Side-chain substitutions in a nanobody against a Perkinsus protein

The target is a putative membrane steroid-binding protein from Perkinsus, or possibly one domain of it.

Target sequence: MYMGLKGKVYDVTKSPMLGVPGEHYAKIWAGKDCTVSMCLLSLKAEDANRTDWDAIQKEKPQYRKTLLSWVKHFHDKYPVVGYVEEYITDGRDLEAEDKQDWIEIEEIEKAKAAEKAAILEKNRKEAAAKKTAAK

Starting nanobody: QVQLQESGGGLVEAGGSLRLSCLGSGLGFSLIFAGWFRQAPGKEREFVASINMIGGETNYADSVKGRFTISRDNAKNTVYLQMSSLKPEDTAVYYCAGYDRYINDVWGQGTQVTVSS

Predicted complex (target, then binder):
Amino acid sequence: MYMGLKGKVYDVTKSPMLGVPGEHYAKIWAGKDCTVSMCLLSLKAEDANRTDWDAIQKEKPQYRKTLLSWVKHFHDKYPVVGYVEEYITDGRDLEAEDKQDWIEIEEIEKAKAAEKAAILEKNRKEAAAKKTAAK
Amino acid sequence: QVQLQESGGGLVEAGGSLRLSCLGSGLGFSLIFAGWFRQAPGKEREFVASINMIGGETNYADSVKGRFTISRDNAKNTVYLQMSSLKPEDTAVYYCAGYDRYINDVWGQGTQVTVSS
Repeated sequence: MYMGLKGKVYDVTKSPMLGVPGEHYAKIWAGKDCTVSMCLLSLKAEDANRTDWDAIQKEKPQYRKTLLSWVKHFHDKYPVVGYVEEYITDGRDLEAEDKQDWIEIEEIEKAKAAEKAAILEKNRKEAAAKKTAAK
Repeated sequence: QVQLQESGGGLVEAGGSLRLSCLGSGLGFSLIFAGWFRQAPGKEREFVASINMIGGETNYADSVKGRFTISRDNAKNTVYLQMSSLKPEDTAVYYCAGYDRYINDVWGQGTQVTVSS
């Protein structure tokens, strides 16, 4: 079970969700370039294999953040087994792109950690306020 | 950390109905994709249904189309599976699963559905 994402082909066979045979994610994404689908969080078949990789990321900052979060997820869990020919023959320097992507991924991960810490602190203050009000 | 908890399983006669619920909880939790999977003893886990929590797009396994309906309540961070016209072959442990807004996969512990003939 292979999926393309941002110029790389990943083997997702061991994914308990993506690698489930014969249905749903496999029907949509098996053997497909899923870059645009992951930008959009789209399960639509017409969004698979789209090649407007750069344009879609520029439409909204959130599309690029979402895509890079998927890139980290795939990198952490699945082996790279190839490259998407159309992506790499577009005159791209994939190595330089990956380096820039990973700088941004690190910033996204820092922002996620800060958001979680802020939510934890808010919940602690609300719980403390409830205890004080009950006295 | 994000957690999913299924409920609504049980024993039902063939032709009957059940509604499964999947409650998401955790700090700042929201799902972006959610779905139901099932596994009968001695069989591989199979996909049942999915929903995009943002746009509401749904997908179903061919074996459940027309009988099962997945739905959501974003205010409650809950996903439902309405099962109708149940058959003995629907007997399985049903798992809720999905991706949270941080793109982490999350799984519930499962709820047993048993359909008697």

The site combines loops and helices. The target offers hydrophobic side chains such as Met17, Leu41, Leu43 and Trp70, along with His24, His73 and a charged helical stretch bearing Lys112 and Glu115. Numbering is sequential along each chain, without an antibody scheme.

All structures and binding effects here are computed rather than measured, and may be mistaken. Each mutant is made from the best design so far, called the reference.

1. Tyr99Trp enlarges a CDR3 residue that rests against target Met17 and Trp70. The variant is predicted to bind better and becomes the reference. Tryptophan keeps both contacts, reaches target Leu18 and Tyr25, and hydrogen-bonds to His73. The broader ring probably covers this hydrophobic patch more fully.

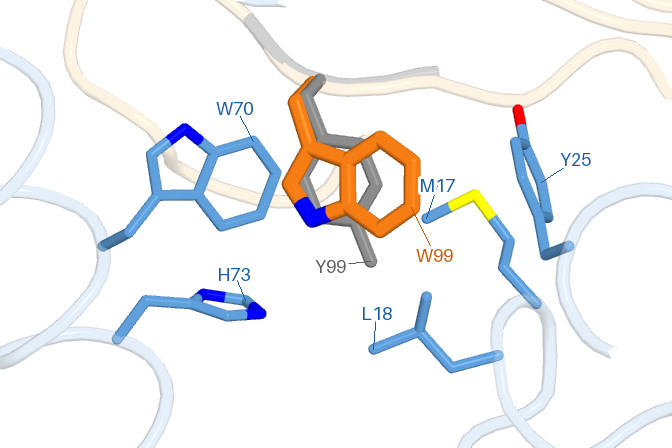
Tyr99Trp, with the old side chain gray, the new one orange, and target Met17, Leu18, Tyr25, Trp70 and His73 blue. Each close-up shows one of several predicted models, with close polar atoms joined by dashes; only those that persist from model to model count as bonds in the text.

2. Gly28Trp/Gly98Val replaces glycines in CDR1 and CDR3 that graze target Ile119 and Met17, respectively. The model suggests that this leaves affinity far lower. Neither side chain gains a firm contact, the nanobody shifts, and its Trp99 loses the bond to target His73. One or both positions may need glycine's small size or flexibility.

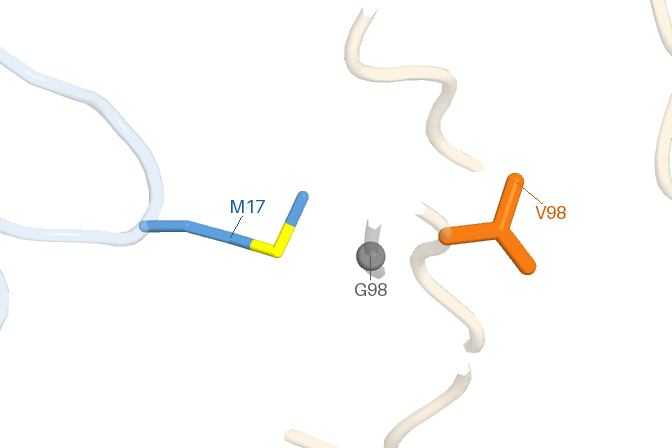
Gly98Val beside target Met17.

3. Asn52Ser/Asn59Leu changes two CDR2 residues, the first hydrogen-bonded to the backbone of target Leu41, the second to His24. Compared with the reference, the pair produces tighter predicted binding and is kept. Ser52 preserves the backbone bond and touches target Leu43, while Leu59 lies against Tyr25, Ile28 and Leu43. Added nonpolar packing plausibly outweighs the lost hydrogen bonds to target His24 and, from binder Trp99, to His73, though neither substitution can be credited alone.

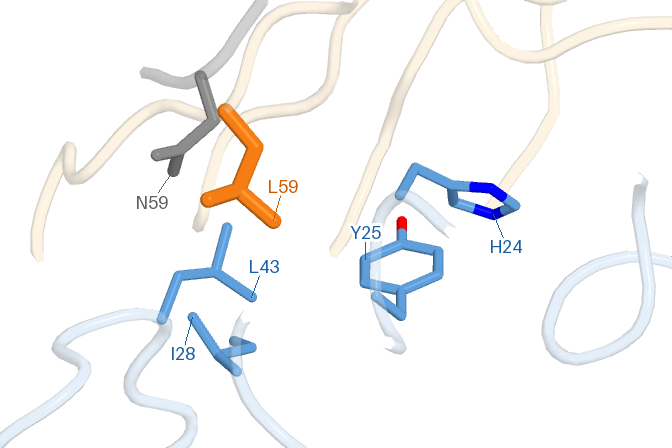
Asn59Leu with target His24, Tyr25, Ile28 and Leu43.

4. Ser52Met/Ile103Leu alters that serine and a CDR3 isoleucine seated against target Ser69, Trp70 and His73. Computed affinity falls sharply relative to the reference. Met52 touches target Leu41 and Leu43 but gives up the backbone bond, and Leu103 stops packing against target His73, although its main chain still bonds there. Either loss could be responsible.

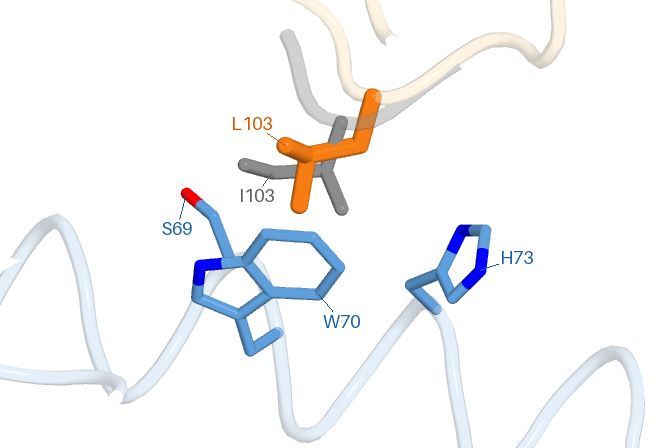
Ile103Leu with target Ser69, Trp70 and His73.

5. Gly55Arg adds a side chain at a CDR2 position with no lasting target contact. It is probably a neutral change for predicted binding, and the reference stands. Arginine meets target Ser42 but also approaches the positive Lys44, so packing and repulsion may cancel.

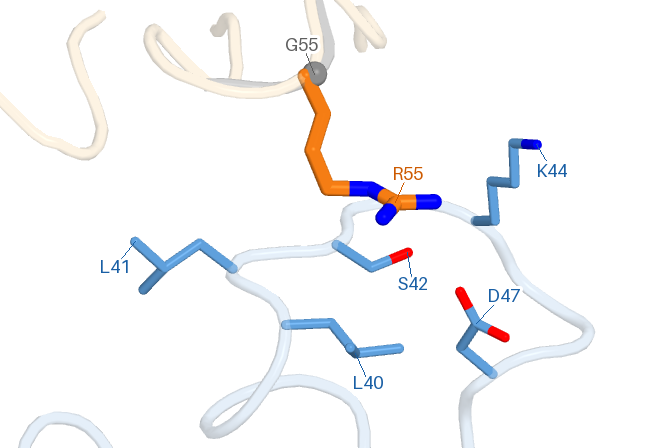
Gly55Arg near target Ser42, Lys44 and Asp47.

6. Ile32Val/Phe33Ile trims two CDR1 residues that both touch target Leu41 and Trp70, with the phenylalanine also reaching Trp29 and Leu43. This variant is expected to bind better and is carried forward. Both new residues keep target Leu41, and Ile33 adds target Tyr25. Binder Phe47 also gains Tyr25, and binder Glu57 bonds to target Ser42. Less bulk may let these neighbours settle closer.

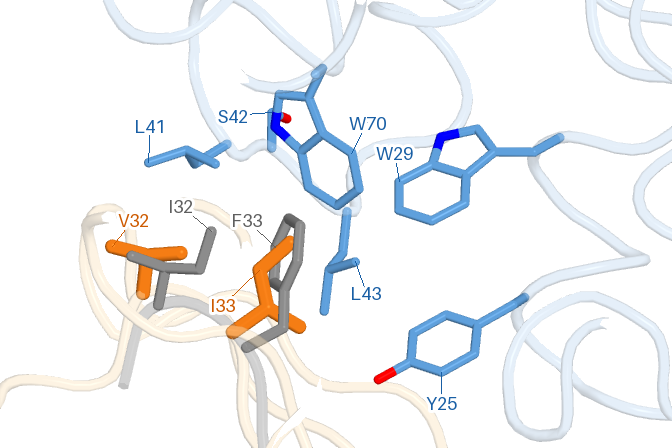
Ile32Val/Phe33Ile with target Tyr25, Trp29, Leu41, Leu43 and Trp70.

7. Trp99Ile/Ile103Tyr changes the CDR3 residues covering target Met17, Leu18, Tyr25, Ser69, Trp70 and His73. The model puts affinity far below the reference. Tyr103 gains a hydrogen bond to target Thr66 but loses packing against His73, and Ile99 no longer reaches target Leu18 or Tyr25. The new bond apparently cannot make up for the lost fit.

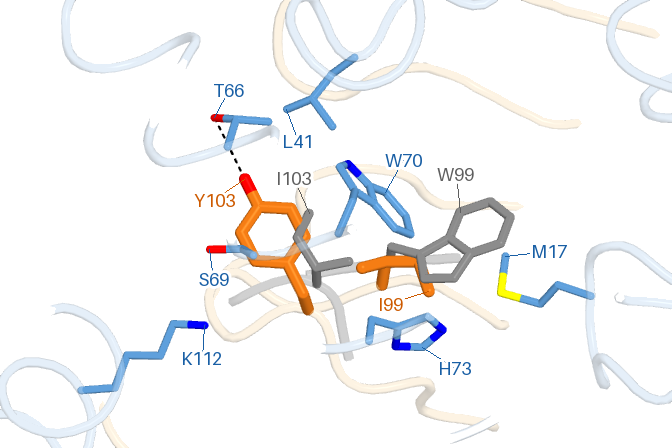
Trp99Ile/Ile103Tyr with target Met17, Thr66, Ser69, Trp70 and His73.

8. Gly55Arg returns on the newer reference, where the glycine still has no stable partner. It produces roughly equivalent predicted binding and is not kept. Arginine touches target Ser42 and now forms a salt bridge with Asp47. Repulsion may offset this, since it remains near target Lys44 and binder Glu57 comes close to that same aspartate.

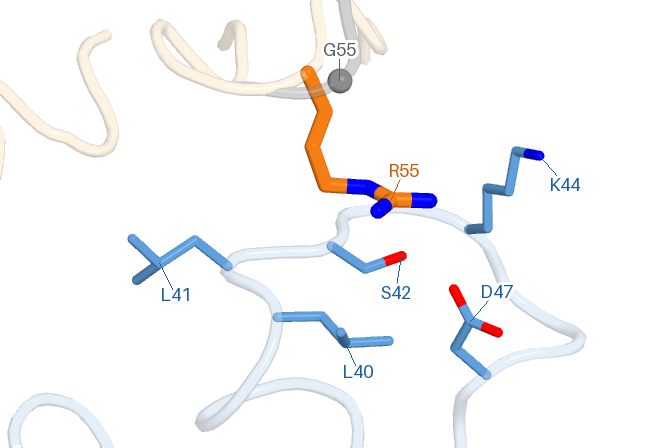
Gly55Arg with target Leu41, Ser42, Lys44 and Asp47.

9. Met53Leu changes a CDR2 residue that makes no consistent contact with the target. Predicted affinity about matches the reference, which is retained. Leucine finds no partner either, which probably explains the indifference.

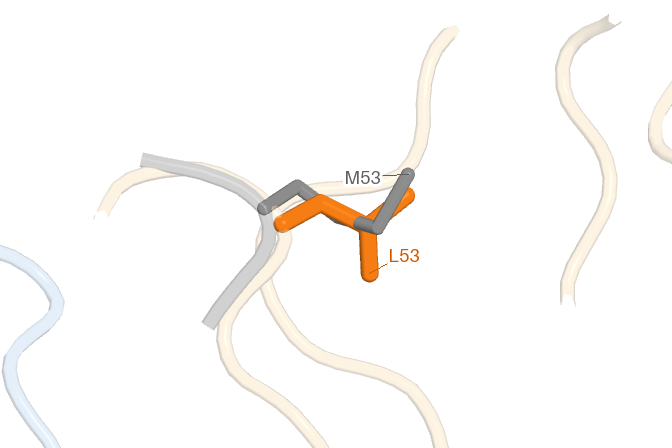
Met53Leu, with no target residue near enough to draw.

10. Ser52Asn/Gly98Asn/Ile103Thr replaces the serine bonded to target Leu41, the glycine skimming Met17 and the isoleucine against Ser69, Trp70 and His73. The prediction is a much worse binder. Asn52 keeps its bond but loses target Leu43, Asn98 gains nothing, and Thr103 retains its contacts while adding a bond to target His73. These contacts hardly explain so large a drop; crowding at binder position 98 or a less hydrophobic 103 may contribute.

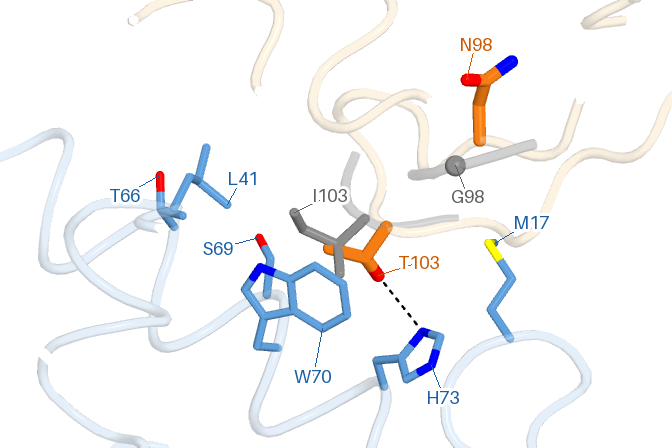
Gly98Asn/Ile103Thr with target Met17, Ser69, Trp70 and His73.

11. Ser52Tyr/Tyr102Asn changes the same serine and a CDR3 tyrosine that lies along target Lys112 and Lys116 and bonds to Glu115. The variant is predicted to bind worse. Tyr52 merely touches target Leu41, and Asn102 only target Lys112. Both positions lose hydrogen bonds and packing, so either could account for the decline.

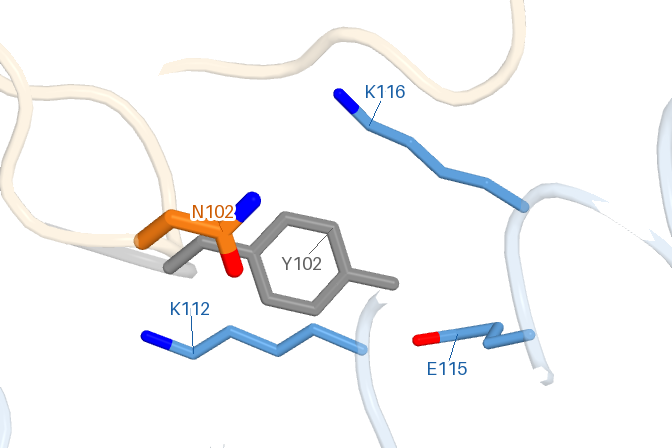
Tyr102Asn with target Lys112, Glu115 and Lys116.

12. Ile33Leu/Gly55Arg/Arg101Glu alters the isoleucine on target Tyr25 and Leu41, the unengaged glycine, and a CDR3 arginine salt-bridged to target Glu115. The model suggests higher affinity, and all three enter the reference. Leu33 contacts target Leu41, Leu43 and Trp70, Arg55 meets target Ser42, and Glu101 faces the like charge of Glu115. Meanwhile binder Phe29 settles onto target Lys112, Glu115 and Ile119. Better packing may outweigh the lost salt bridge. Gly55Arg was neutral alone, but the other two cannot be separated.

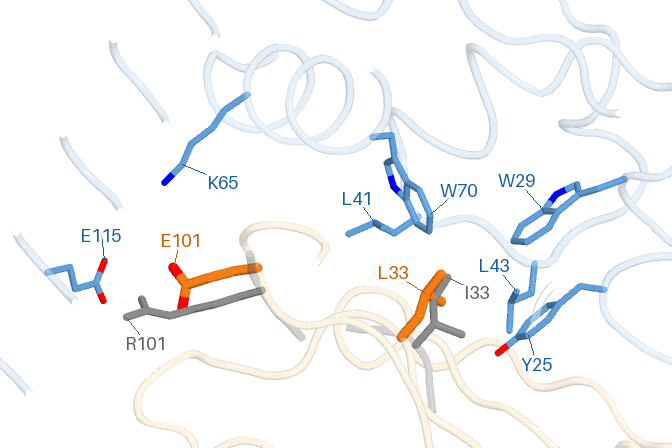
Ile33Leu/Arg101Glu with target Tyr25, Leu41, Leu43, Trp70 and Glu115.

13. Ile51Pro replaces a CDR2 residue that only brushes target Leu43. It produces much looser predicted binding than the reference. Proline makes no stable contact, binder Leu33 loses target Leu43 and Trp70, and binder Ser50 loses target Tyr25. With its constrained ring and missing amide hydrogen, proline probably distorts the backbone supporting those residues.

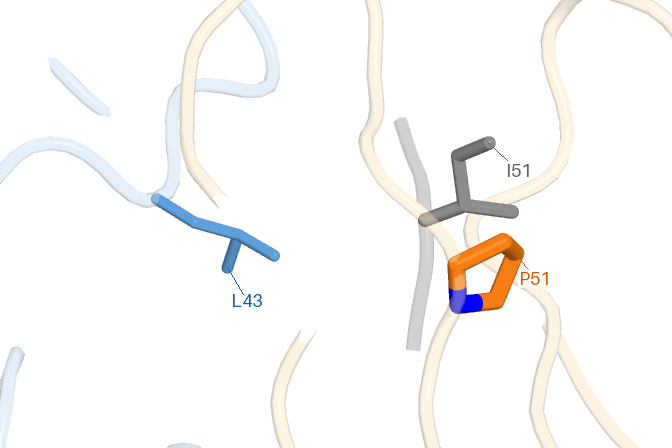
Ile51Pro beside target Leu43.

14. Ile54Arg/Arg55Lys changes CDR2 residues resting on target Leu41 and Ser42, respectively. Computed affinity is about level with the reference, so neither is adopted. Arg54 keeps target Leu41 and bonds to Thr66, but Lys55 makes only glancing contacts, and binder Leu33 loses target Leu41 and Trp70. Gains and losses seem to balance.

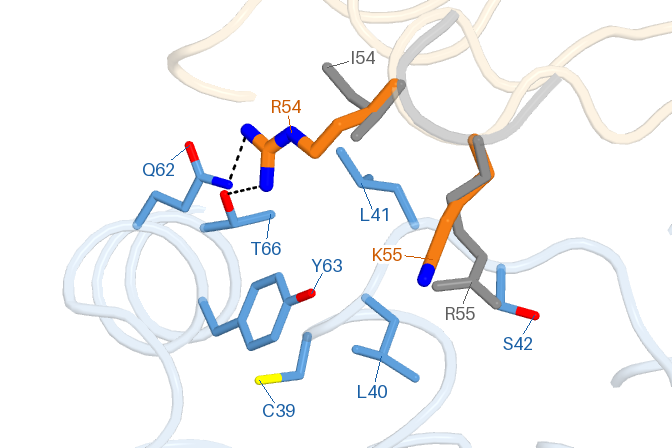
Ile54Arg/Arg55Lys with target Leu40, Leu41, Ser42, Tyr63 and Thr66.

15. Leu33Met replaces the CDR1 leucine touching target Leu41, Leu43 and Trp70. By prediction this is probably neutral, and leucine stays. Methionine keeps both target leucines and trades Trp70 for Tyr25 and Trp29, suggesting that this patch accepts more than one arrangement of a medium-sized hydrophobic side chain.

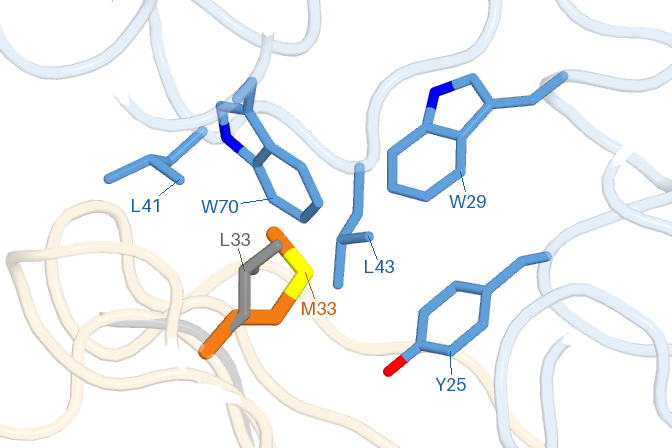
Leu33Met with target Tyr25, Trp29, Leu41, Leu43 and Trp70.

16. Ile51Thr/Asn104Asp changes the isoleucine near target Leu43 and a CDR3 asparagine hydrogen-bonded to target Lys112. The variant is expected to bind about as well, leaving the reference unchanged. Thr51 remains peripheral, and Asp104 turns the hydrogen bond into a salt bridge. The cost of desolvating the charges may absorb any gain.

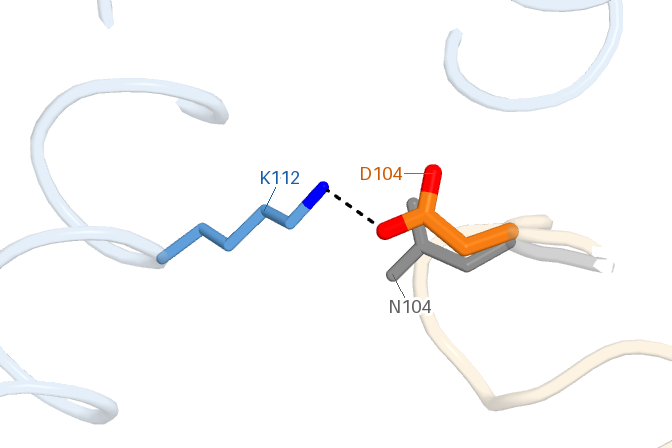
Asn104Asp beside target Lys112.

17. Tyr102Lys replaces the ring that now lies against target Ile108 and Lys112 and bonds to Glu115. The model leaves affinity lower than before. Lysine forms a salt bridge with target Glu115 but loses Ile108, and binder Phe29 comes away from target Lys112, Glu115 and Lys116. As the asparagine mutant also hinted, this helix seems to prefer an aromatic surface here.

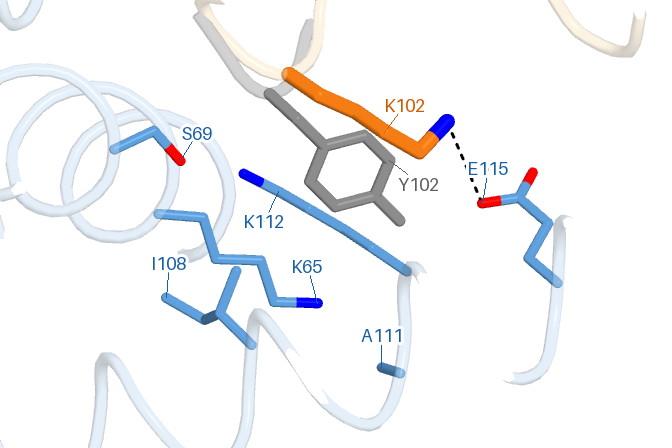
Tyr102Lys with target Ile108, Lys112 and Glu115.

18. Glu57Asp shortens a CDR2 residue that bonds to target Ser42 and the Leu43 backbone, pairs with Lys44 and sits near Asp47. It produces about equivalent predicted binding and is not kept. Aspartate holds both hydrogen bonds while shedding the salt bridge and the nearby like charge, changes that plausibly cancel.

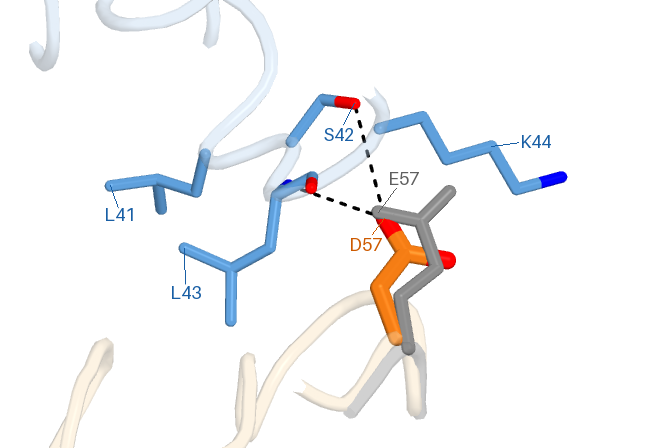
Glu57Asp with target Ser42, Leu43 and Lys44.

The best design is mutant 12, which carries Ile32Val/Phe33Leu/Asn52Ser/Gly55Arg/Asn59Leu/Tyr99Trp/Arg101Glu. It is predicted to bind far better than the starting nanobody, with a confidently modelled interface.

Final sequence: QVQLQESGGGLVEAGGSLRLSCLGSGLGFSLVLAGWFRQAPGKEREFVASISMIRGETLYADSVKGRFTISRDNAKNTVYLQMSSLKPEDTAVYYCAGWDEYINDVWGQGTQVTVSS

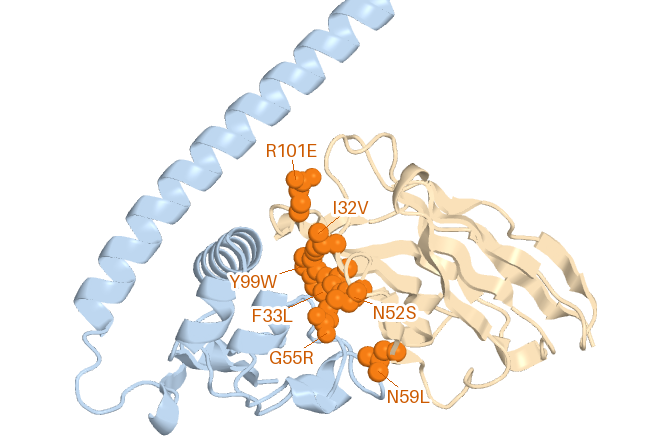
The final complex, with the target pale blue, the binder pale orange and the substituted side chains as orange spheres.

Against this target, the predictions favor well-fitted hydrophobic packing. The clearest case is tryptophan at binder position 99, spanning target Met17, Leu18, Tyr25 and Trp70. Tyrosine is preferred at 102, against the target's Lys112 helix, and either leucine or methionine serves at 33, beside target Leu41 and Leu43. Evidence from combined substitutions also supports valine at 32, a small hydrogen-bonding serine at 52, leucine at 59 and isoleucine at 103. Binder Phe29, Phe37, Phe47 and Trp107 add aromatic contacts, though none is varied here.

The predictions argue against proline at binder position 51 and, less directly, against bulk at 52 or replacing the glycines at 28 and 98. New salt bridges from positions 55, 102 and 104 bring no predicted gain, so existing packing is better preserved than traded for a charge pair.